Designing a nanobody against a Vibrio DUF2780 domain-containing protein

Target sequence: MSPQQATTGAGALLSFAQTQLSSRQKSELNSLIPGLSTLTGSGLLSSVENMESVKNAFASVGLDPALISQFAPVILNYLGTQGASSGLMSSLSSLWQ

Starting nanobody, numbered sequentially rather than by an antibody scheme: QVQLVESGGGLVQAGGSLRLSCAASGYTFSIPLMGWFRQAPGKEREGVAAMLLDTDRPLYADSVKGRFTISRDKGKNTVYLQMDSLKPEDTATYYCAALDDSFGLFGEFHWGQGTQVTVSS

The two are predicted to dock like this:
């Protein structure tokens, strides 16, 4: 997986989450993944407002959209190790199904 | 520890040009992305331009597309921002930024000290 593919895939999932989460949950998420959250909040990446746009972002860099099932658990596991609240974990798990 | 050193800021009249440079050193990891953010007084820091260093693919904020060009010198670990057709709203402190990949998807940005760009009308 190239850095471009990794950045686009994770960025798409985080951007989607940021459009759906409450302000409090967005703040918690950004504090837990600061590098990617800084990038997604920078205005440099395309806006991602739904799961279809996430799938399109994956396809645009040659990633199979089915790989969403591989990115989401990795991100959730990392957030768990960083002490993410159960509310945030549940919200993200539901969004990335 | 990564160090980012910016240069090239200054005062310029609207319509003018500046070229910023940033040299990265002191790192023990790969840097998949380098670029520029800016912050004007009373505003949040925003991305301006960045480059994915494996492919040299540029990313630009909509507000600077067509006016700013990011480039790099592969031999010197240096990125450049050519800023043309400058406007007073481009006035800000410009920060060089590098995203590390020490933990794959969960790296963090490293920041320079910033260089001031002031565009007078």
């Amino acid at each position: 997986m190239s850095p471009q593919q990794a950045t686009t895939g994770a960025g798409a999932l985080l951007s989607f989450a940021q459009t759906q989460l409450s302000s409090r949950q967005k703040s918690e998420l950004n504090s837990l993944i600061p590098g990617l959250s800084t990038l997604t909040g920078s205005g440099l990446l395309s806006s991602v407002e739904n799961m279809e746009s996430v799938k399109n972002a994956f396809a645009s860099v040659g990633l199979d959209p089915a790989l969403i099932s591989q990115f989401a658990p990795v991100i959730l596991n990392y957030l768990g190790t960083q002490g993410a609240s159960s509310g945030l974990m549940s919200s993200l798990s539901s969004l990335w199904q | 520890q990564v160090q980012l050193v910016e240069s090239g800021g200054g005062l310029v009249q609207a319509g003018g040009s500046l070229r910023l440079s940033c040299a990265a050193s002191g790192y023990t990891f790969s840097i998949p992305l380098m670029g520029w953010f800016r912050q004007a007084p009373g505003k949040e820091r925003e991305g301006v331009a960045a480059m994915l260093l494996d492919t040299d693919r540029p990313l630009y904020a909509d507000s600077v597309k067509g006016r700013f060009t990011i480039s790099r010198d592969k031999g010197k670990n240096t990125v450049y921002l050519q800023m043309d057709s400058l406007k007073p709203e481009d006035t800000a402190t410009y920060y060089c930024a590098a995203l590390d990949d020490s933990f794959g998807l969960f790296g963090e940005f490293h920041w320079g000290q910033g260089t001031q760009v002031t565009v007078s009308s």

Every structure and binding effect here comes from computation, not measurement.

1. The binder's Ala50 and Leu59 graze target Leu44, Leu59 also grazes Leu45, and its Gly107 shares a backbone hydrogen bond with target Gly35. Would A50F, L59M and G107P hurt the binder's grip? Result: Yes, they are predicted to weaken binding, and no reliable pose emerges. Proline lacks a backbone NH and may disrupt that bond, though any of the changes could be responsible. The starting design remains the parent sequence, the best so far.

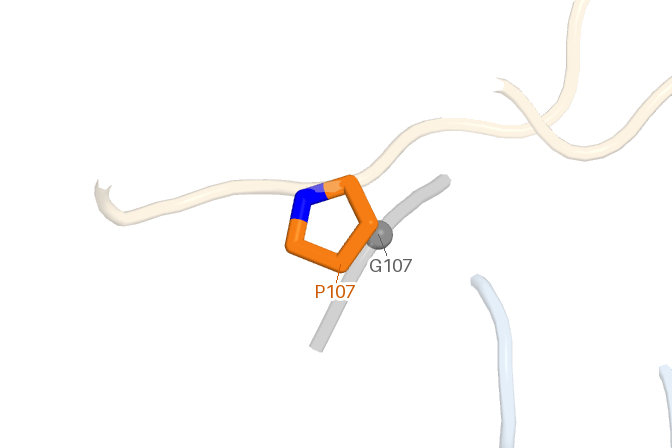
G107P overlaid on the parent's pose, with no target residue near enough to draw; close-ups show old side chains gray, new ones orange and target residues blue. Here and below, any dashes link polar atoms that lie close in one sampled model; only those that persist from model to model count as bonds in the text.

2. The binder's Leu33, in CDR1, rests against target Leu39. Would L33W hurt how the binder sticks? Result: Yes, it is predicted to hurt, leaving the placement uncertain. Tryptophan is hydrophobic too, but may be too bulky here.

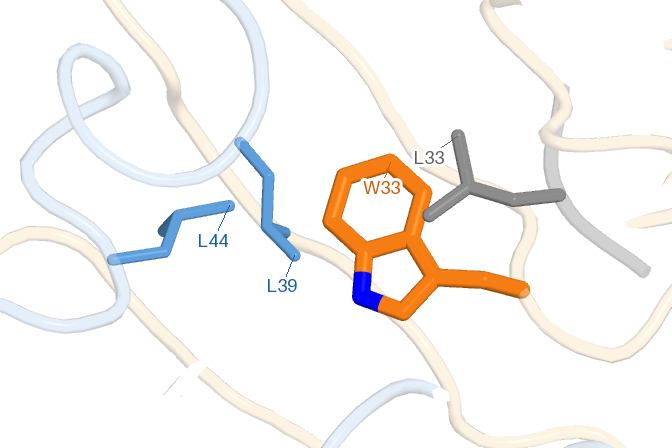
L33W with target Leu39 and Leu44.

3. Does L33D, at that same contact with target Leu39, strengthen, weaken or preserve binding? Result: It weakens it, by this estimate, again without a dependable pose. A charge probably suits this greasy neighbor poorly, so both size and hydrophobicity seem to matter.

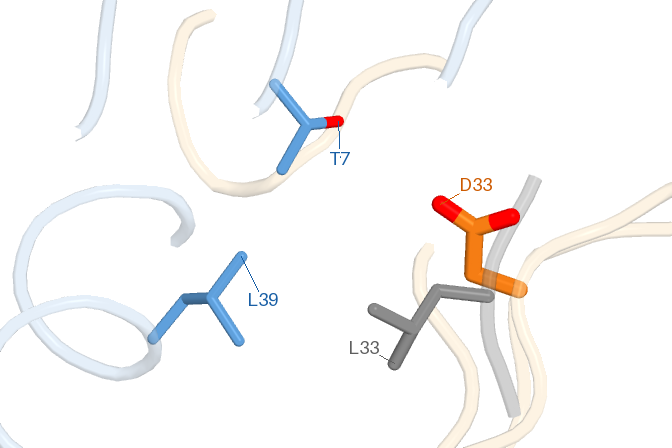
L33D overlaid on the parent's pose, with target Thr7 and Leu39.

4. The binder's Asp54 brushes target Ser2, Pro3 and Gln4, its Thr55 hydrogen-bonds to Gln4, and its Leu105 lies against Ala6 and Ala10. What do D54G, T55R and L105D do to the interaction? Result: They loosen it in the prediction, and the pose is uncertain. Burying a charge at 105 is one plausible cause, and losing the threonine's bond is another.

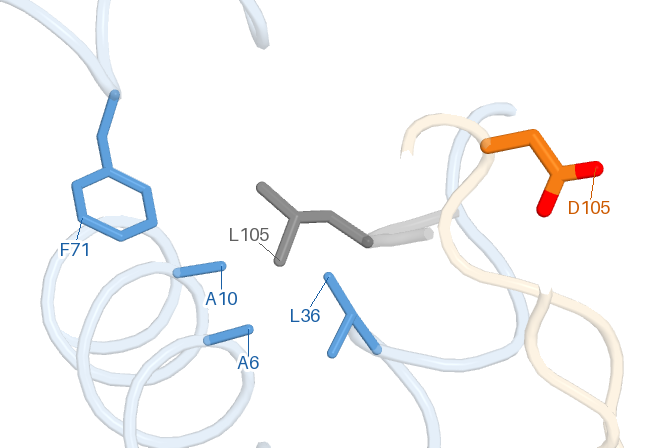
L105D overlaid on the parent's pose, with target Ala6, Ala10, Leu36 and Phe71.

5. Beyond the light contacts of Asp54 and Leu59, the binder's Phe106 meets target Ile33 and Tyr78, and its Phe109 covers Gly35, Thr38 and Leu39. Would D54V, L59Y, F106L and F109T hurt its grip? Result: Yes, binding is expected to weaken, with no trustworthy pose. Threonine may cover too little of the surface under Phe109, but the four effects cannot be separated.

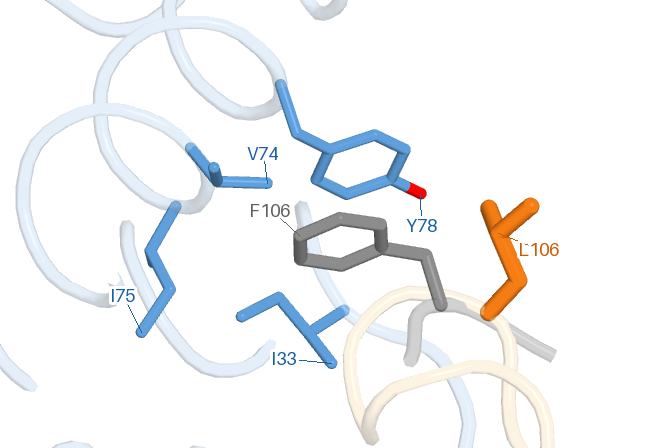
F106L with target Ile33, Val74, Ile75 and Tyr78.

6. In CDR3, Leu105 touches target Ala6 and Ala10, and Phe106 touches target Ile33 and Tyr78. Would L105I and F106I hurt how the binder sticks? Result: No, they should help, and this design becomes the parent sequence. Ile105 contacts target Ala10, Val74, Ile75 and Tyr78 and makes a backbone hydrogen bond to Thr7. Ile106 settles against target Ile33, Gly35, Leu36 and Leu39, although the binder's Leu33 loses its packing. The pair probably fits better among these hydrophobic helices.

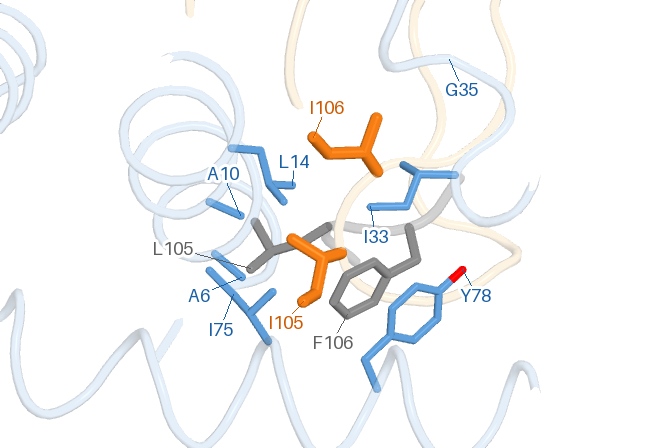
L105I and F106I with target Ala6, Ala10, Leu14, Ile33, Gly35, Ile75 and Tyr78.

7. The binder's Pro32 now lies against target Gln4 and Thr7, and its Leu52 against Val61; its Leu53 has no lasting contact, and its Asp101 skims Pro3. Do P32S, L52E, L53I and D101S strengthen, weaken or preserve binding? Result: They strengthen it, by this estimate, giving a new parent sequence. Ser32 meets target Pro3 and Gln4, Glu52 meets Gln4, Ile53 grazes it, and Ser101 hydrogen-bonds to Thr7. The binder's Arg57 lets go of target Ser60 and Val61. Small polar side chains may suit the start of the target's first helix, though no single change can take the credit.

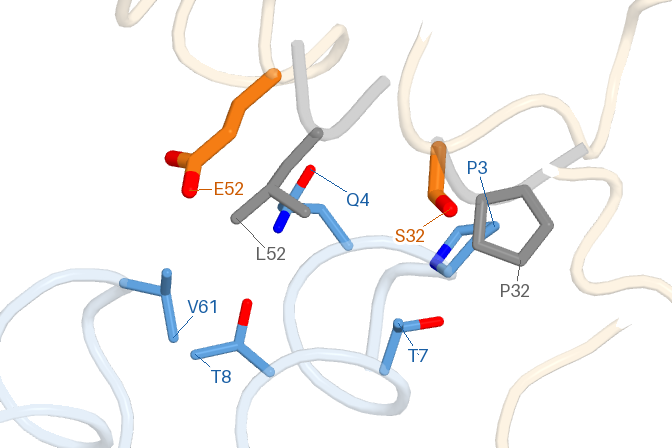
P32S and L52E with target Pro3, Gln4, Thr7, Thr8 and Val61.

8. In CDR2, Asp54 now hydrogen-bonds to target Ser2 and leans on Gln4. What does D54L do to the interaction? Result: It is predicted to tighten it, and this becomes the parent sequence. Leu54 contacts target Gln4, Gln5 and Val61, while the binder's Phe29 and Ile31 gain backbone hydrogen bonds to Gln4. Nonpolar contact with Val61 and a better-seated CDR1 apparently outweigh the lost bond to Ser2.

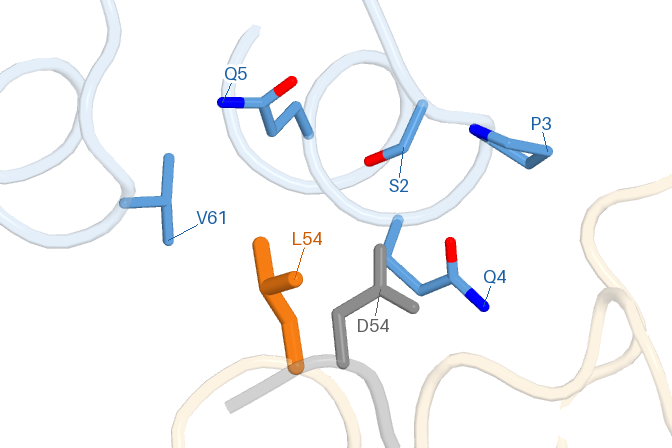
D54L with target Ser2, Pro3, Gln4, Gln5 and Val61.

9. The binder's Leu99 grazes target Thr7 and Leu39, and its Ile105 touches Ile75 and Tyr78. Its Ile106 now makes a backbone hydrogen bond to Thr7 and nestles among Leu14, Ile33, Gly35, Leu36 and Leu39. Would L99A, I105L and I106F hurt its grip? Result: Yes, predicted binding weakens sharply, with no reliable pose. Undoing the isoleucine pair probably spoils the fit, though shortening residue 99 may contribute.

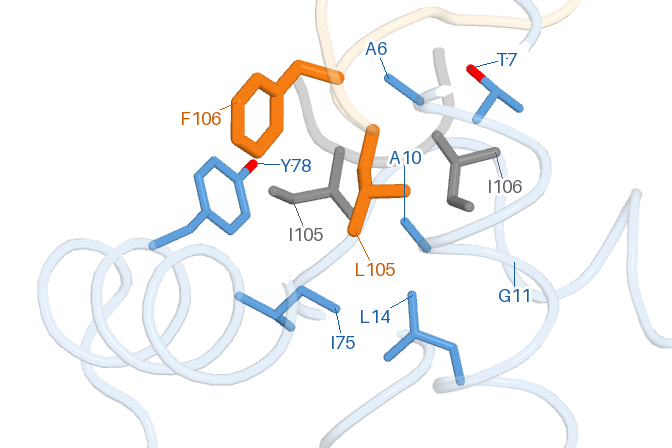
I105L and I106F overlaid on the parent's pose, with target Ala6, Thr7, Ala10, Gly11, Leu14, Ile75 and Tyr78.

10. The binder's Leu33 and Leu99 both only brush target Leu39, and Leu99 also brushes Thr7. Would L33G and L99F hurt how it sticks? Result: Yes, they are predicted to hurt badly, and the placement becomes uncertain. Such light contacts hardly explain this; perhaps these leucines support the binder's own loops.

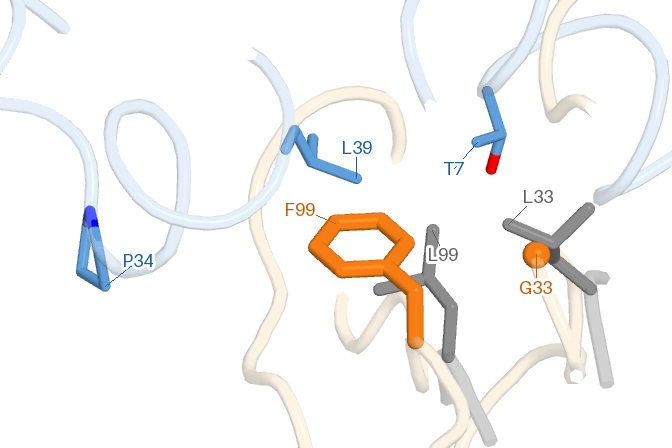
L33G and L99F with target Thr7, Pro34 and Leu39.

11. The binder's Phe29 hydrogen-bonds through backbone to target Gln4, while its Leu99 sits lightly against Thr7 and Leu39. Do F29W and L99I strengthen, weaken or preserve binding? Result: They weaken it greatly, by this estimate. Trp29 merely grazes target Gln4, Ile99 grazes only Thr7, and Leu54 leaves Val61. New hydrogen bonds from Ser32 and Glu52 to target Thr7 and Thr8 seem not to compensate.

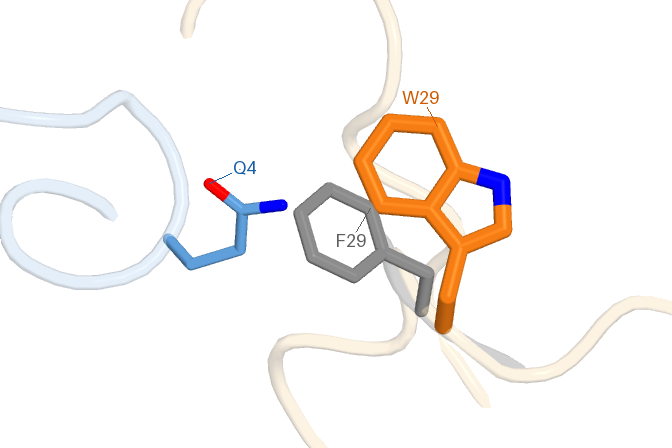
F29W with target Gln4, the old binder overlaid on the new pose.

12. The binder's Leu54 touches target Gln4, Gln5 and Val61, and its Ile106 fills the hydrophobic patch around Leu14 and Leu36. What do L54N and I106K do to the interaction? Result: They loosen it severely in the prediction. The binder shifts, Asn54 keeps only target Gln4, Lys106 finds no stable partner, and both CDR1 backbone bonds to Gln4 vanish. Both changes put polar groups at nonpolar contacts, so either could be costly.

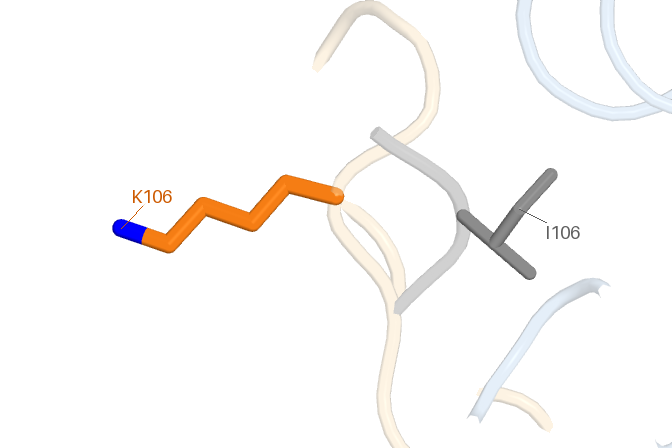
I106K, the old binder overlaid on the new pose, with no target residue near enough to draw.

13. The binder's Phe29 has its backbone bond to target Gln4, while its Met34 and Phe103 make no sustained contact. Would F29D, M34I and F103Y hurt its grip? Result: No, they are expected to improve it, and this becomes the parent sequence. Asp29 keeps the bond, and Ile34 and Tyr103 stay off the target. The contacts do not explain the gain.

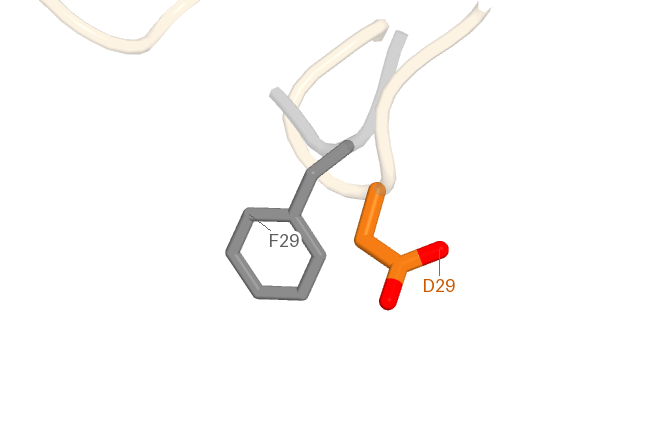
F29D, with no target residue near enough to draw.

14. The binder's Ile31 also makes a backbone hydrogen bond to target Gln4. Would I31N hurt how it sticks? Result: Yes, it is predicted to hurt a great deal. Asn31 keeps that bond, but Asp29 loses its own, Ser30 leaves target Pro3, and Leu54 leaves target Val61. The isoleucine side chain may hold CDR1 in shape.

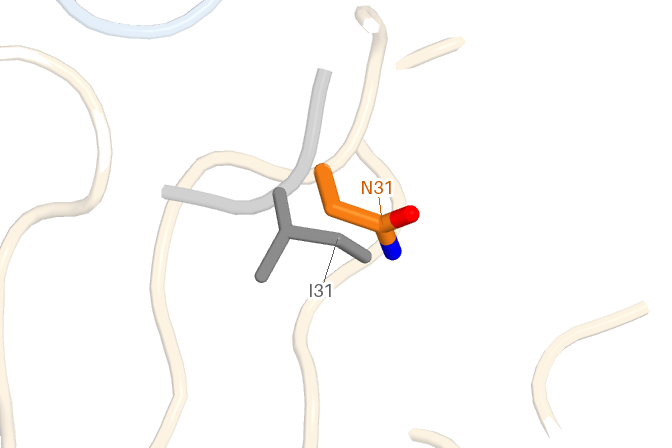
I31N, with no target residue near enough to draw.

15. The binder's Ser32 rests on target Gln4. Does S32N strengthen, weaken or preserve binding? Result: It weakens it, by this estimate. Asn32 adds hydrogen bonds to target Thr8 and the Gln4 backbone and touches Thr7. However, Ile31 loses its bond to Gln4, Ser30 leaves target Pro3, and Ile105 leaves target Ile33. The larger side chain seems to win contacts at its neighbors' expense.

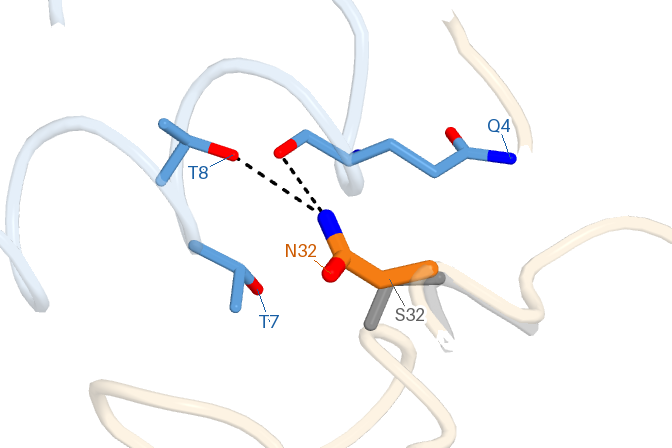
S32N with target Gln4, Thr7 and Thr8.

16. The binder's Ser30 lies against target Pro3, and its Leu54 against Gln4 and Val61. What do S30L and L54M do to the interaction? Result: They are predicted to loosen it markedly. Leu30 keeps target Pro3, and Met54 touches Gln4 and Gln5, with a backbone bond to Gln4, but misses Val61. Asp29 also loses its bond to Gln4. Shape may matter here as well as hydrophobicity, though either change could be responsible.

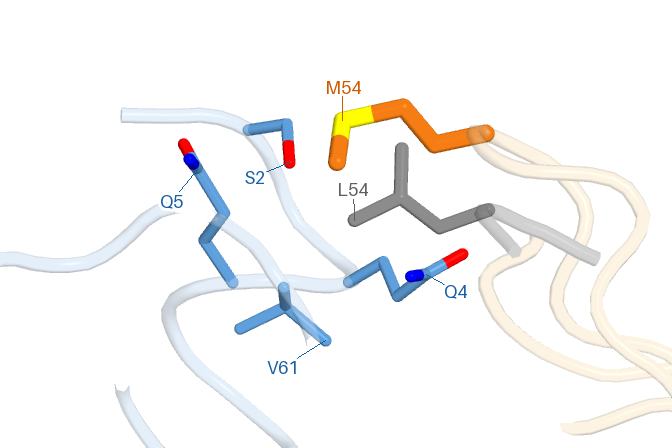
L54M with target Ser2, Gln4, Gln5 and Val61.

17. The binder's Ser101 touches target Pro3 and hydrogen-bonds to Thr7. Would S101D hurt its grip? Result: Yes, predicted binding weakens greatly. Asp101 still bonds to target Thr7 but no longer rests on Pro3; Ile106 loses its bond to Thr7, and Ser30 and Leu54 lose target Pro3 and Val61, respectively. This spot probably needs a small, neutral group, which suggests that D101S helped in design 7.

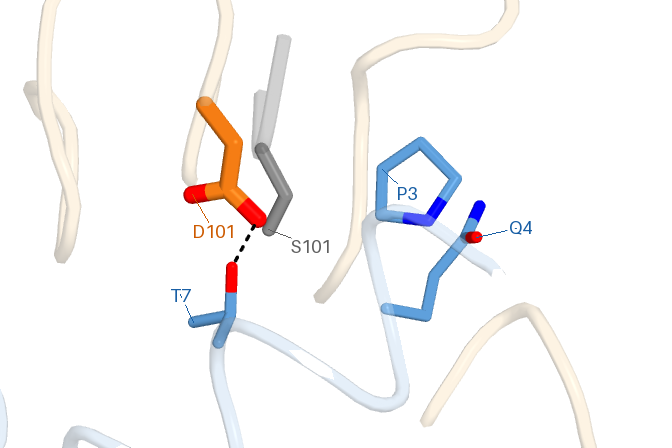
S101D with target Pro3, Gln4 and Thr7.

Design 13 is the best overall, with a confidently modelled interface and far better predicted binding than the start. It carries F29D, P32S, M34I, L52E, L53I, D54L, D101S, L105I, F106I and F103Y.

Final sequence: QVQLVESGGGLVQAGGSLRLSCAASGYTDSISLIGWFRQAPGKEREGVAAMEILTDRPLYADSVKGRFTISRDKGKNTVYLQMDSLKPEDTATYYCAALDSSYGIIGEFHWGQGTQVTVSS

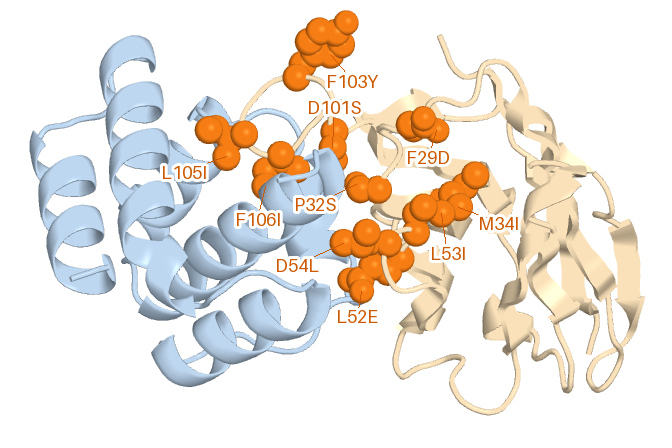
The final complex, with the target pale blue, the binder pale orange and side chains that differ from the start as orange spheres.

What does this target want from a binder? The predictions favor paired isoleucines at binder positions 105 and 106, facing the hydrophobic surface that includes target Leu14, Ile33, Leu36, Leu39, Ile75 and Tyr78. Alongside them, the binder's Phe37, Phe109 and Trp111 gather around target Thr38, and its Gly47 pairs backbones with target Ser42.

At the start of the target's first helix, they favor small, neutral serines at binder positions 32 and 101, backbone bonds from 29 and 31 to target Gln4, and a leucine at 54 reaching target Val61. They also favor keeping the binder's Leu33, Leu99 and Ile31, whose side chains may act as supports. They disfavor charge at binder positions 33 and 101, probably also at 105 and 106, and extra bulk at 32 and 33, even when it brings new hydrogen bonds.